A nanobody against a Devosiaceae CENP-V/GFA domain-containing protein

Target sequence: MPTLSLDETANCACGAVSLRIEGPVLSMLVCSCLDCRKATGTGHSAVILMSTDAVEISGDVKGHTRKAASGSEITRNFCPECGTPLFARTARAPLLALIPAGLFDNPDWFAPRQAIFSRTHLQWDTLNEALPQYDTYRDTGGF

Starting nanobody, numbered sequentially like the target: QVQLVESGGGLVQPGRSLRLSCAASGYTISFYDVAWYRQAPGKQRELVASIITLVGPNYADSVKGRFTISRDNGKNTVYLQMNSLKPEDTAVYYCNVGYSNYWGQGTQVTVSS

This is the structural model for those sequences.
């Protein structure tokens, strides 16, 4: 039984940083928590999770570290020249990288199983109607 | 060779319990999203429960409070504890790891008096 495995390359908006992913996709998340809304400047984040071993970066990135609502530190990495978000790391799972699906030109493979944290979902932020939506059993923080 | 094998189904009376297992081989399922789906005759397959990496378990409204998804990474196995079973829970149950398009045989659960 194969899992979804990717071999994709993306560039930041200015081209100074390149990100390649090669390996299995462990998770797909759409999250409407406040931290994700501030990090993206829109109504939700849309990320895949992969092993850090599956991610190669070419070029200089800058990181910003803050505490997420969960209490764990998250570092969000971006291109210092153009500001494009590239990937994040969380202290909760140091072996994993969180990669914006929208960084890739053709992310047709992005098929999250459900939208989560809908308690902070904004009414104007219409999610894909084919995306199954559930309230979580517990209200958990963002990444 | 990668395999997922569902087991633990059966014929039970309403109000009883069953525990389903999904044993993975050929790869380690740690860190993957995992899920249980079910399909009743003539209906589309529906998501029943999942564990989303970094988030935790989620449940369809129809099973909340009755079903519990769990996993044992040491045994490379996903479980679904099904309590207070109802006739409408009758279906073939499938597990899924990650975002695979493959579906095994599943395990039949029949709840009937």
């Amino acid at each position: 039984m194969p899992t979804l495995s990717l071999d994709e390359t993306a560039n930041c908006a200015c081209g100074a940083v390149s990100l390649r992913i090669e390996g299995p996709v462990l998770s797909m998340l759409v999250c409407s928590c406040l931290d994700c809304r501030k990090a993206t400047g829109t109504g939700h984040s849309a990320v895949i999770l992969m092993s850090t071993d599956a991610v190669e970066i070419s070029g200089d990135v800058k990181g910003h570290t803050r505490k997420a609502a969960s209490g764990s530190e998250i570092t969000r990495n971006f291109c210092p020249e153009c500001g494009t978000p590239l990937f994040a790391r969380t202290a909760r799972a140091p072996l994993l990288a969180l990669i914006p699906a929208g960084l890739f030109d053709n992310p047709d493979w992005f098929a999250p199983r459900q939208a989560i944290f809908s308690r902070t979902h904004l009414q104007w932020d219409t999610l894909n109607e084919a995306l199954p939506q559930y309230d979580t059993y517990r209200d958990t923080g963002g990444f | 060779q990668v395999q997922l094998v569902e087991s633990g189904g059966g014929l039970v009376q309403p109000g009883r319990s069953l525990r389903l297992s999904c044993a993975a081989s050929g790869y380690t399922i740690s860190f993957y999203d995992v899920a249980w789906y079910r399909q009743a005759p003539g209906k589309q397959r529906e998501l029943v429960a999942s564990i989303i990496t970094l988030v935790g378990p989620n449940y369809a409204d129809s099973v909340k409070g009755r079903f519990t998804i769990s996993r044992d990474n040491g045994k490379n196995t996903v479980y679904l504890q099904m309590n207070s079973l109802k006739p409408e829970d009758t279906a073939v149950y499938y597990c899924n790891v990650g975002y695979s398009n493959y579906w095994g045989q599943g395990t039949q659960v029949t709840v009937s008096s």

Every structure and binding outcome here was predicted from a model, not measured.

Design 1. With D to M at position 33 (CDR1) and S to T at position 100 (CDR3), predicted binding was severely impaired. Binder D33 had hydrogen-bonded to target S27 and the L26 backbone, and binder S100 to the target P2 backbone. Methionine is poorly suited to that polar role, but no reliable pose emerged to confirm the cause.

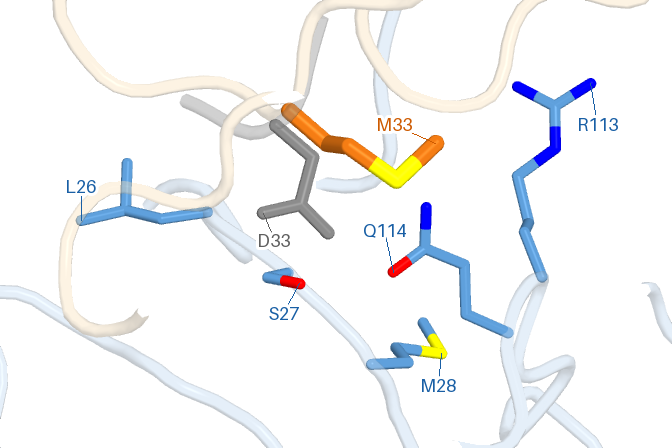
D to M at position 33 near target L26, S27 and M28, with old side chains gray, new ones orange and target residues blue. These views use one predicted model apiece and draw its polar contacts as dashes; the text follows the consensus of the predictions, so the two can differ.

Design 2. For Y to W at position 32 (CDR1) and G to Y at position 98 (CDR3), predicted affinity was far below the working design's. Binder Y32 had rested against target T3, P24 and L26, while the G98 backbone bonded to target R113. The larger rings may have crowded these sites, though placement was uncertain.

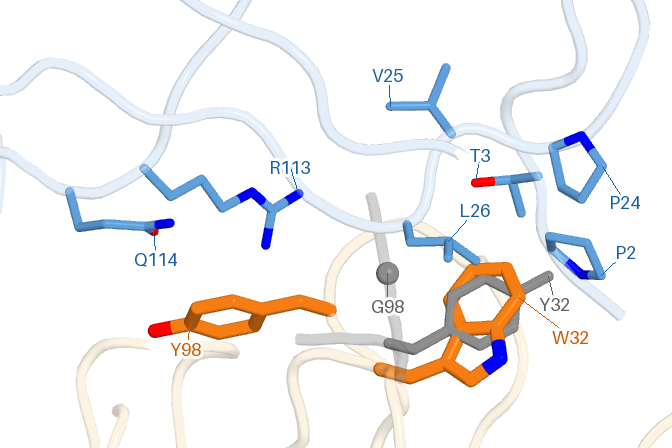
Y to W at position 32 and G to Y at position 98, near target L26 and R113.

Design 3. After Y to S at position 99 and S to R at position 100, the modelled grip was much looser. Binder Y99 had lain against target S27, M28, P112 and R113 and bonded to the M28 backbone. Serine bonded only to the target L4 backbone, and the arginine's new packing along target P2 to L4 apparently could not replace the ring.

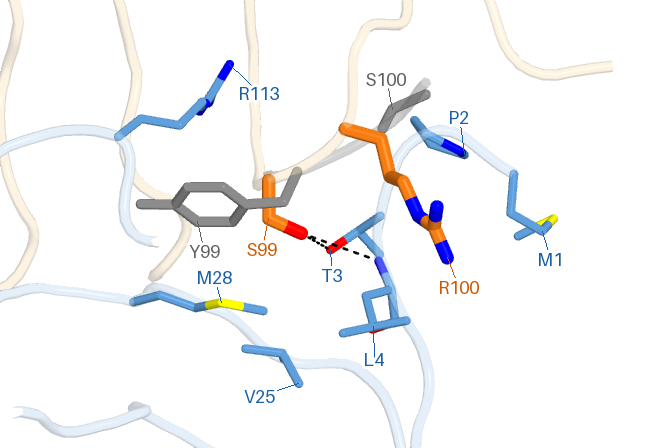
Y to S at position 99 and S to R at position 100, near target P2, L4 and M28.

Design 4. With F to L at position 31 (CDR1) and S to T at position 100, expected affinity was essentially unaltered, and the starting sequence remained the working design. Leucine contacted target L26 instead of L96, and threonine kept the bond to target P2. This tolerance of threonine pointed to the methionine as the likelier problem in design 1.

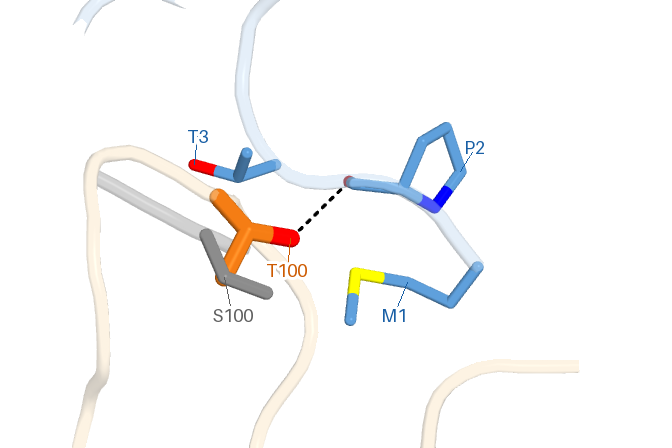
S to T at position 100 beside target M1, P2 and T3.

Design 5. Carrying D to Q at position 33 and L to Y at position 54 (CDR2), the nanobody was predicted to bind far more weakly. Binder L54 had nestled against target L49 and F143, its backbone bonded to R92. Both replacements were larger and may have fitted badly, but the model found no dependable pose.

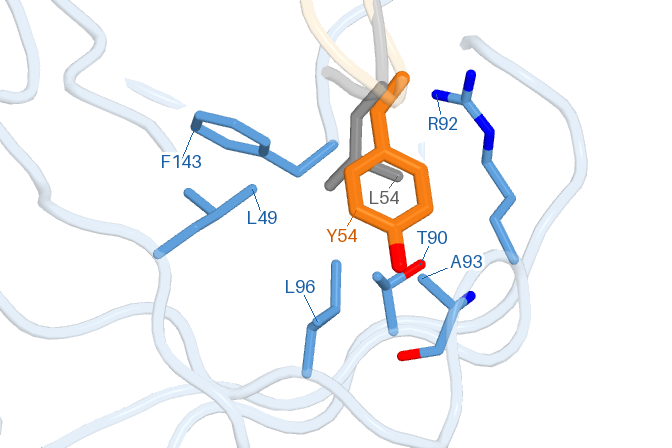
L to Y at position 54, laid onto the earlier pose, near target L49, R92 and F143.

Design 6. With I to L at position 52 (CDR2) and Y to S at position 99, modelled recognition was poorer. Leucine kept the contact with target L29 and added Q114. Serine bonded to target R113 through its backbone but left S27 and M28, and binder Y37, N96 and G98 lost their bonds to R113. The ring had perhaps helped position that arginine.

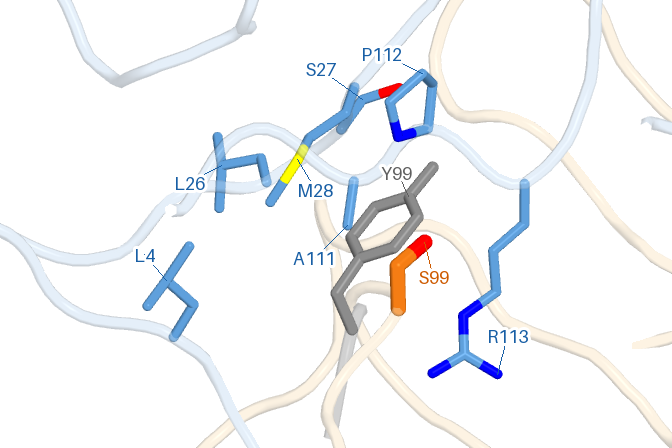
Y to S at position 99 near target S27, M28 and R113.

Design 7. With N to A at position 96 and Y to R at position 102, both in CDR3, predicted binding improved, making this the working design. Alanine gave up a hydrogen bond to target R113, and arginine lost the packing on target P2. However, binder Y37 now leaned on R113, and Y99 gained backbone bonds to target T3 and L4. The loop may have settled more favorably, though neither mutation could be credited alone.

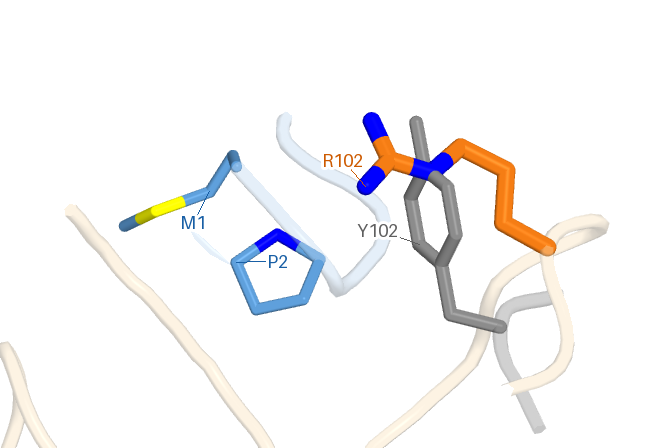
Y to R at position 102 beside target M1 and P2.

Design 8. For Y to N at position 32 and Y to L at position 99, computed affinity was much lower than the working design's. No convincing complex formed. Removing both rings plausibly stripped too much packing from the target's L26 to M28 strand.

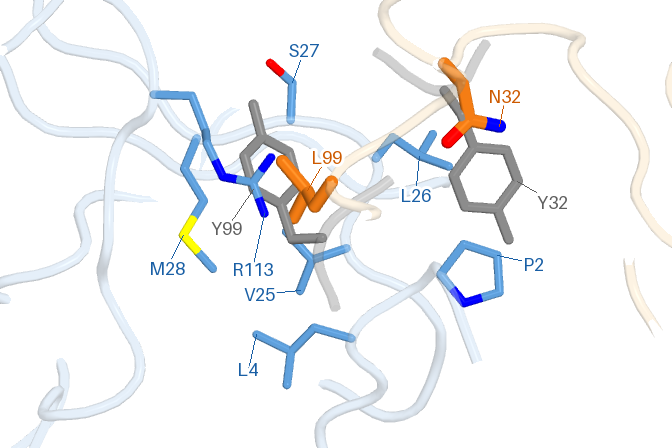
Y to N at position 32 and Y to L at position 99, near target L26, S27 and M28.

Design 9. Once S to I at position 50 (CDR2) and S to I at position 100 were made, the predicted grip loosened. The serines had hydrogen-bonded to target Q114 and the P2 backbone, respectively. The isoleucines, lacking hydroxyls, merely grazed the target, and a new salt bridge from binder D33 to target R113 seemingly did not compensate.

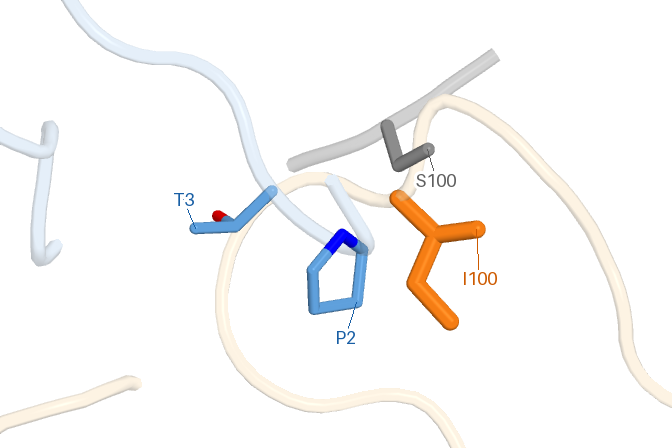
S to I at position 100 beside target P2 and T3.

Design 10. With Y to R at position 32 and L to R at position 54, expected affinity was badly compromised. The pose was unresolved, but both mutations put positive charge at largely nonpolar contacts, around target P24 and L26 and around L49. Target R92 may also have repelled binder R54.

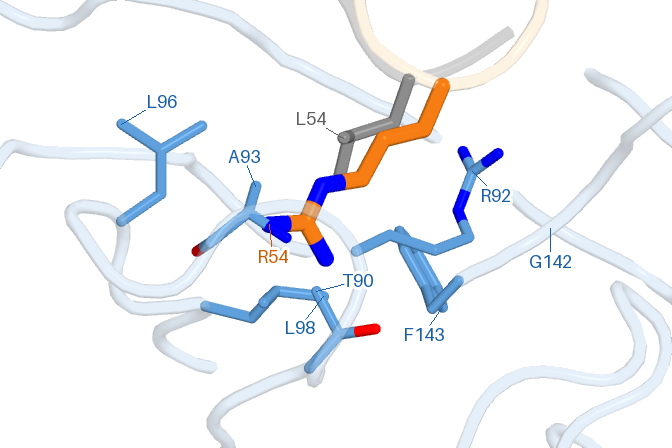
L to R at position 54, laid onto the earlier pose, near target R92, L96 and F143.

Design 11. Carrying G to Q at position 98 and Y to H at position 99, the nanobody was a far weaker predicted binder. Histidine kept much of the tyrosine's packing but lost the backbone bonds to target T3 and L4. Glutamine lay against target R113 without glycine's backbone bond, and binder Y37 lost hold of R113, suggesting that this site had been disrupted.

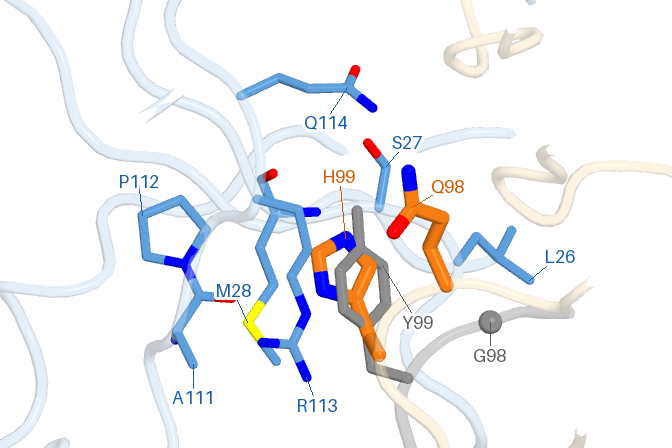
G to Q at position 98 and Y to H at position 99, near target M28 and R113.

Design 12. With Y to M at position 27 (CDR1) and G to F at position 98, predicted recognition was much poorer. Binder Y27 had contacted target P2. No trustworthy pose was found, but the result again suggested little room at binder position 98.

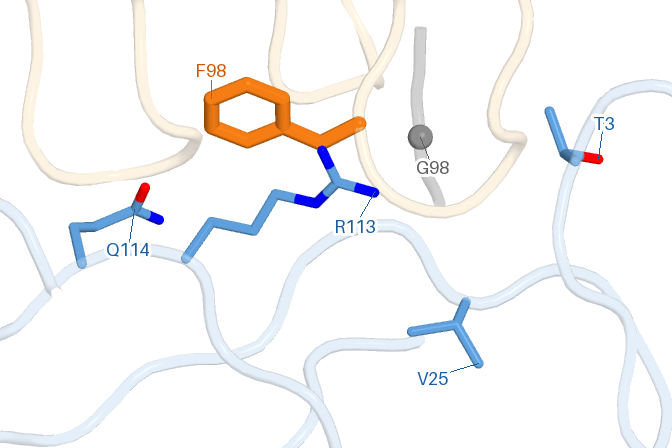
G to F at position 98 near target V25 and R113.

Design 13. With Y to L at both positions 32 and 99, modelled binding was impaired. Binder L32 kept contact with target T3 and L26, and L99 with M28, but D33 lost its backbone bond to target L26 and Y37 released R113. The drop was smaller than in design 8, which differed only in having N32, suggesting a preference for nonpolar packing there.

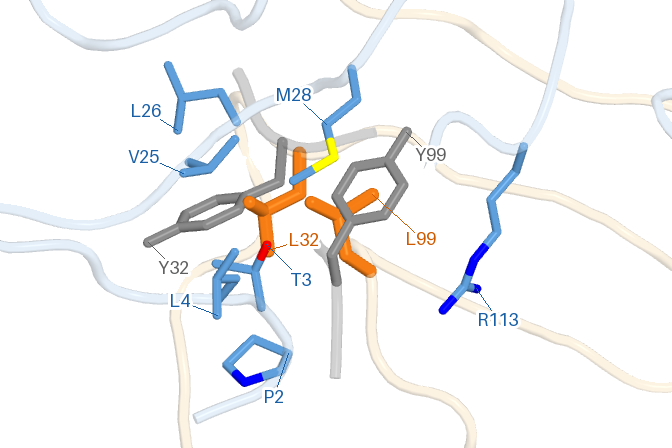
Y to L at positions 32 and 99, near target T3, L26 and M28.

Design 14. For T to V at position 53 and N to V at position 58, both in CDR2, predicted affinity was higher, and this became the working design. Binder V53 kept target L49 and added S27, V58 kept target Y134 but left Q114, and L54 reached target L96. Replacing polar groups with valines probably suited the hydrophobic L49 and Y134 surfaces.

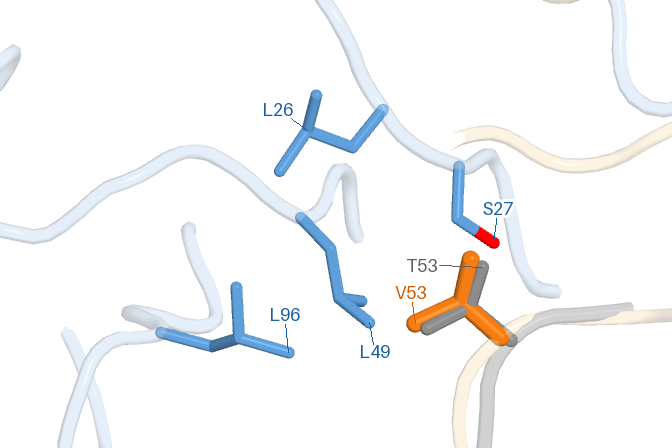
T to V at position 53 near target S27, L49 and L96.

Design 15. After the reversions V to N at position 58 and R to Y at position 102, the computed grip was looser. Asparagine still touched target Y134, while tyrosine lost the contact that arginine by then made with target M1. At least one of V58 and R102 therefore seemed useful.

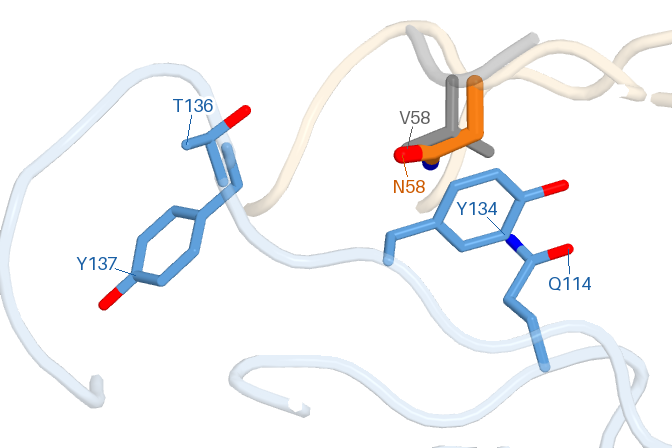
V to N at position 58 near target Q114, Y134 and T136.

Design 16. With S to R at position 30 and F to G at position 31, both in CDR1, expected affinity improved, giving a new working design. Position 30 made no lasting contact before or after, and position 31 only brushed target L26. Binder V58 gained packing on target Q114, but the contacts did not clearly explain the result.

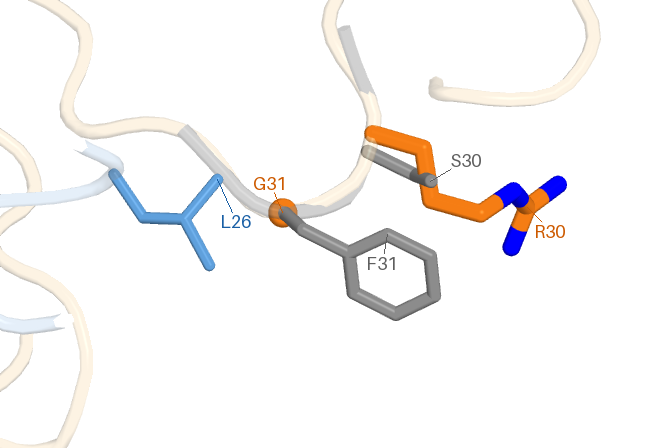
S to R at position 30 and F to G at position 31, with target L26.

Design 17. Carrying G to V at position 98 and Y to R at position 99, the nanobody was predicted to bind much more weakly. Both original residues had hydrogen-bonded to target R113. Branched bulk and a like charge were plausibly unwelcome there, although no pose could be settled.

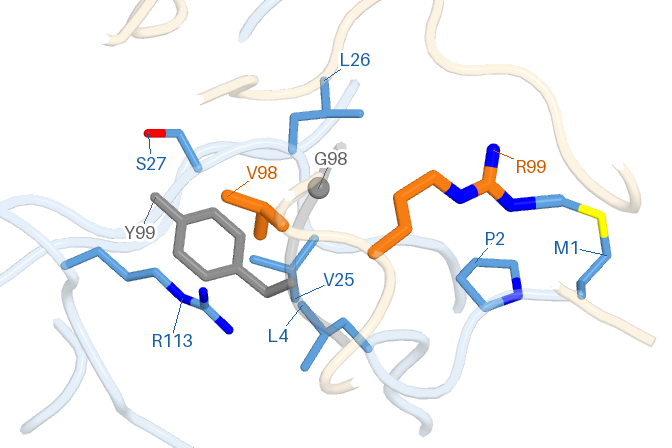
G to V at position 98 and Y to R at position 99, near target S27 and R113.

Design 18. With G to A at position 98 and S to L at position 100, modelled recognition was poorer. Alanine kept the backbone bond to target R113, and leucine packed on target P2 and T3, which serine had by then only skimmed. Yet binder Y99 lost its bond to R113 and V58 left target Q114, perhaps reflecting a shifted fit.

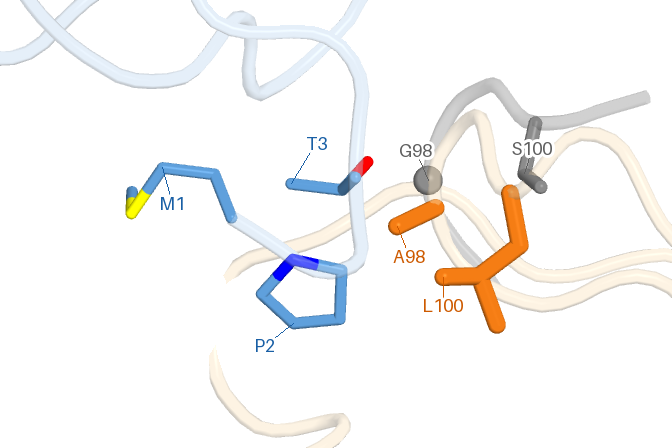
G to A at position 98 and S to L at position 100, near target P2 and T3.

Design 16 was best overall, with far stronger predicted binding than the start. It carried the mutations of designs 7, 14 and 16: R30, G31, V53, V58, A96 and R102.

Final sequence: QVQLVESGGGLVQPGRSLRLSCAASGYTIRGYDVAWYRQAPGKQRELVASIIVLVGPVYADSVKGRFTISRDNGKNTVYLQMNSLKPEDTAVYYCAVGYSNRWGQGTQVTVSS

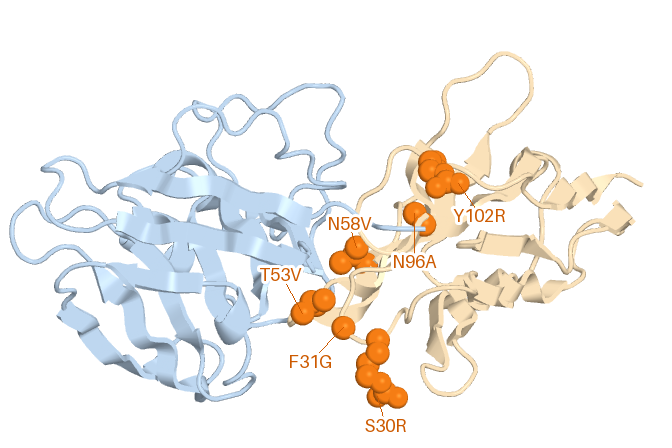
The final complex, target pale blue and binder pale orange, with mutated side chains as orange spheres.

The predictions favored a binder that held the target's L26 to M28 strand with aromatic Y32 and Y99 and short, polar D33, and surrounded target R113 with Y37, Y99 and side-chain-free G98. In CDR2, they favored a hydroxyl at position 50 for target Q114, and modest aliphatic residues: I52 on target L29, V53 and L54 around L49, and V58 on Y134. Binder F31 and N96 appeared dispensable.

They disfavored designs that added any side chain at binder position 98, replaced either tyrosine at 32 or 99, lengthened residue 33, or put bulk or charge at 54. Serine or threonine looked safest at 100. Because mutations always came in pairs, these individual preferences remained inferences.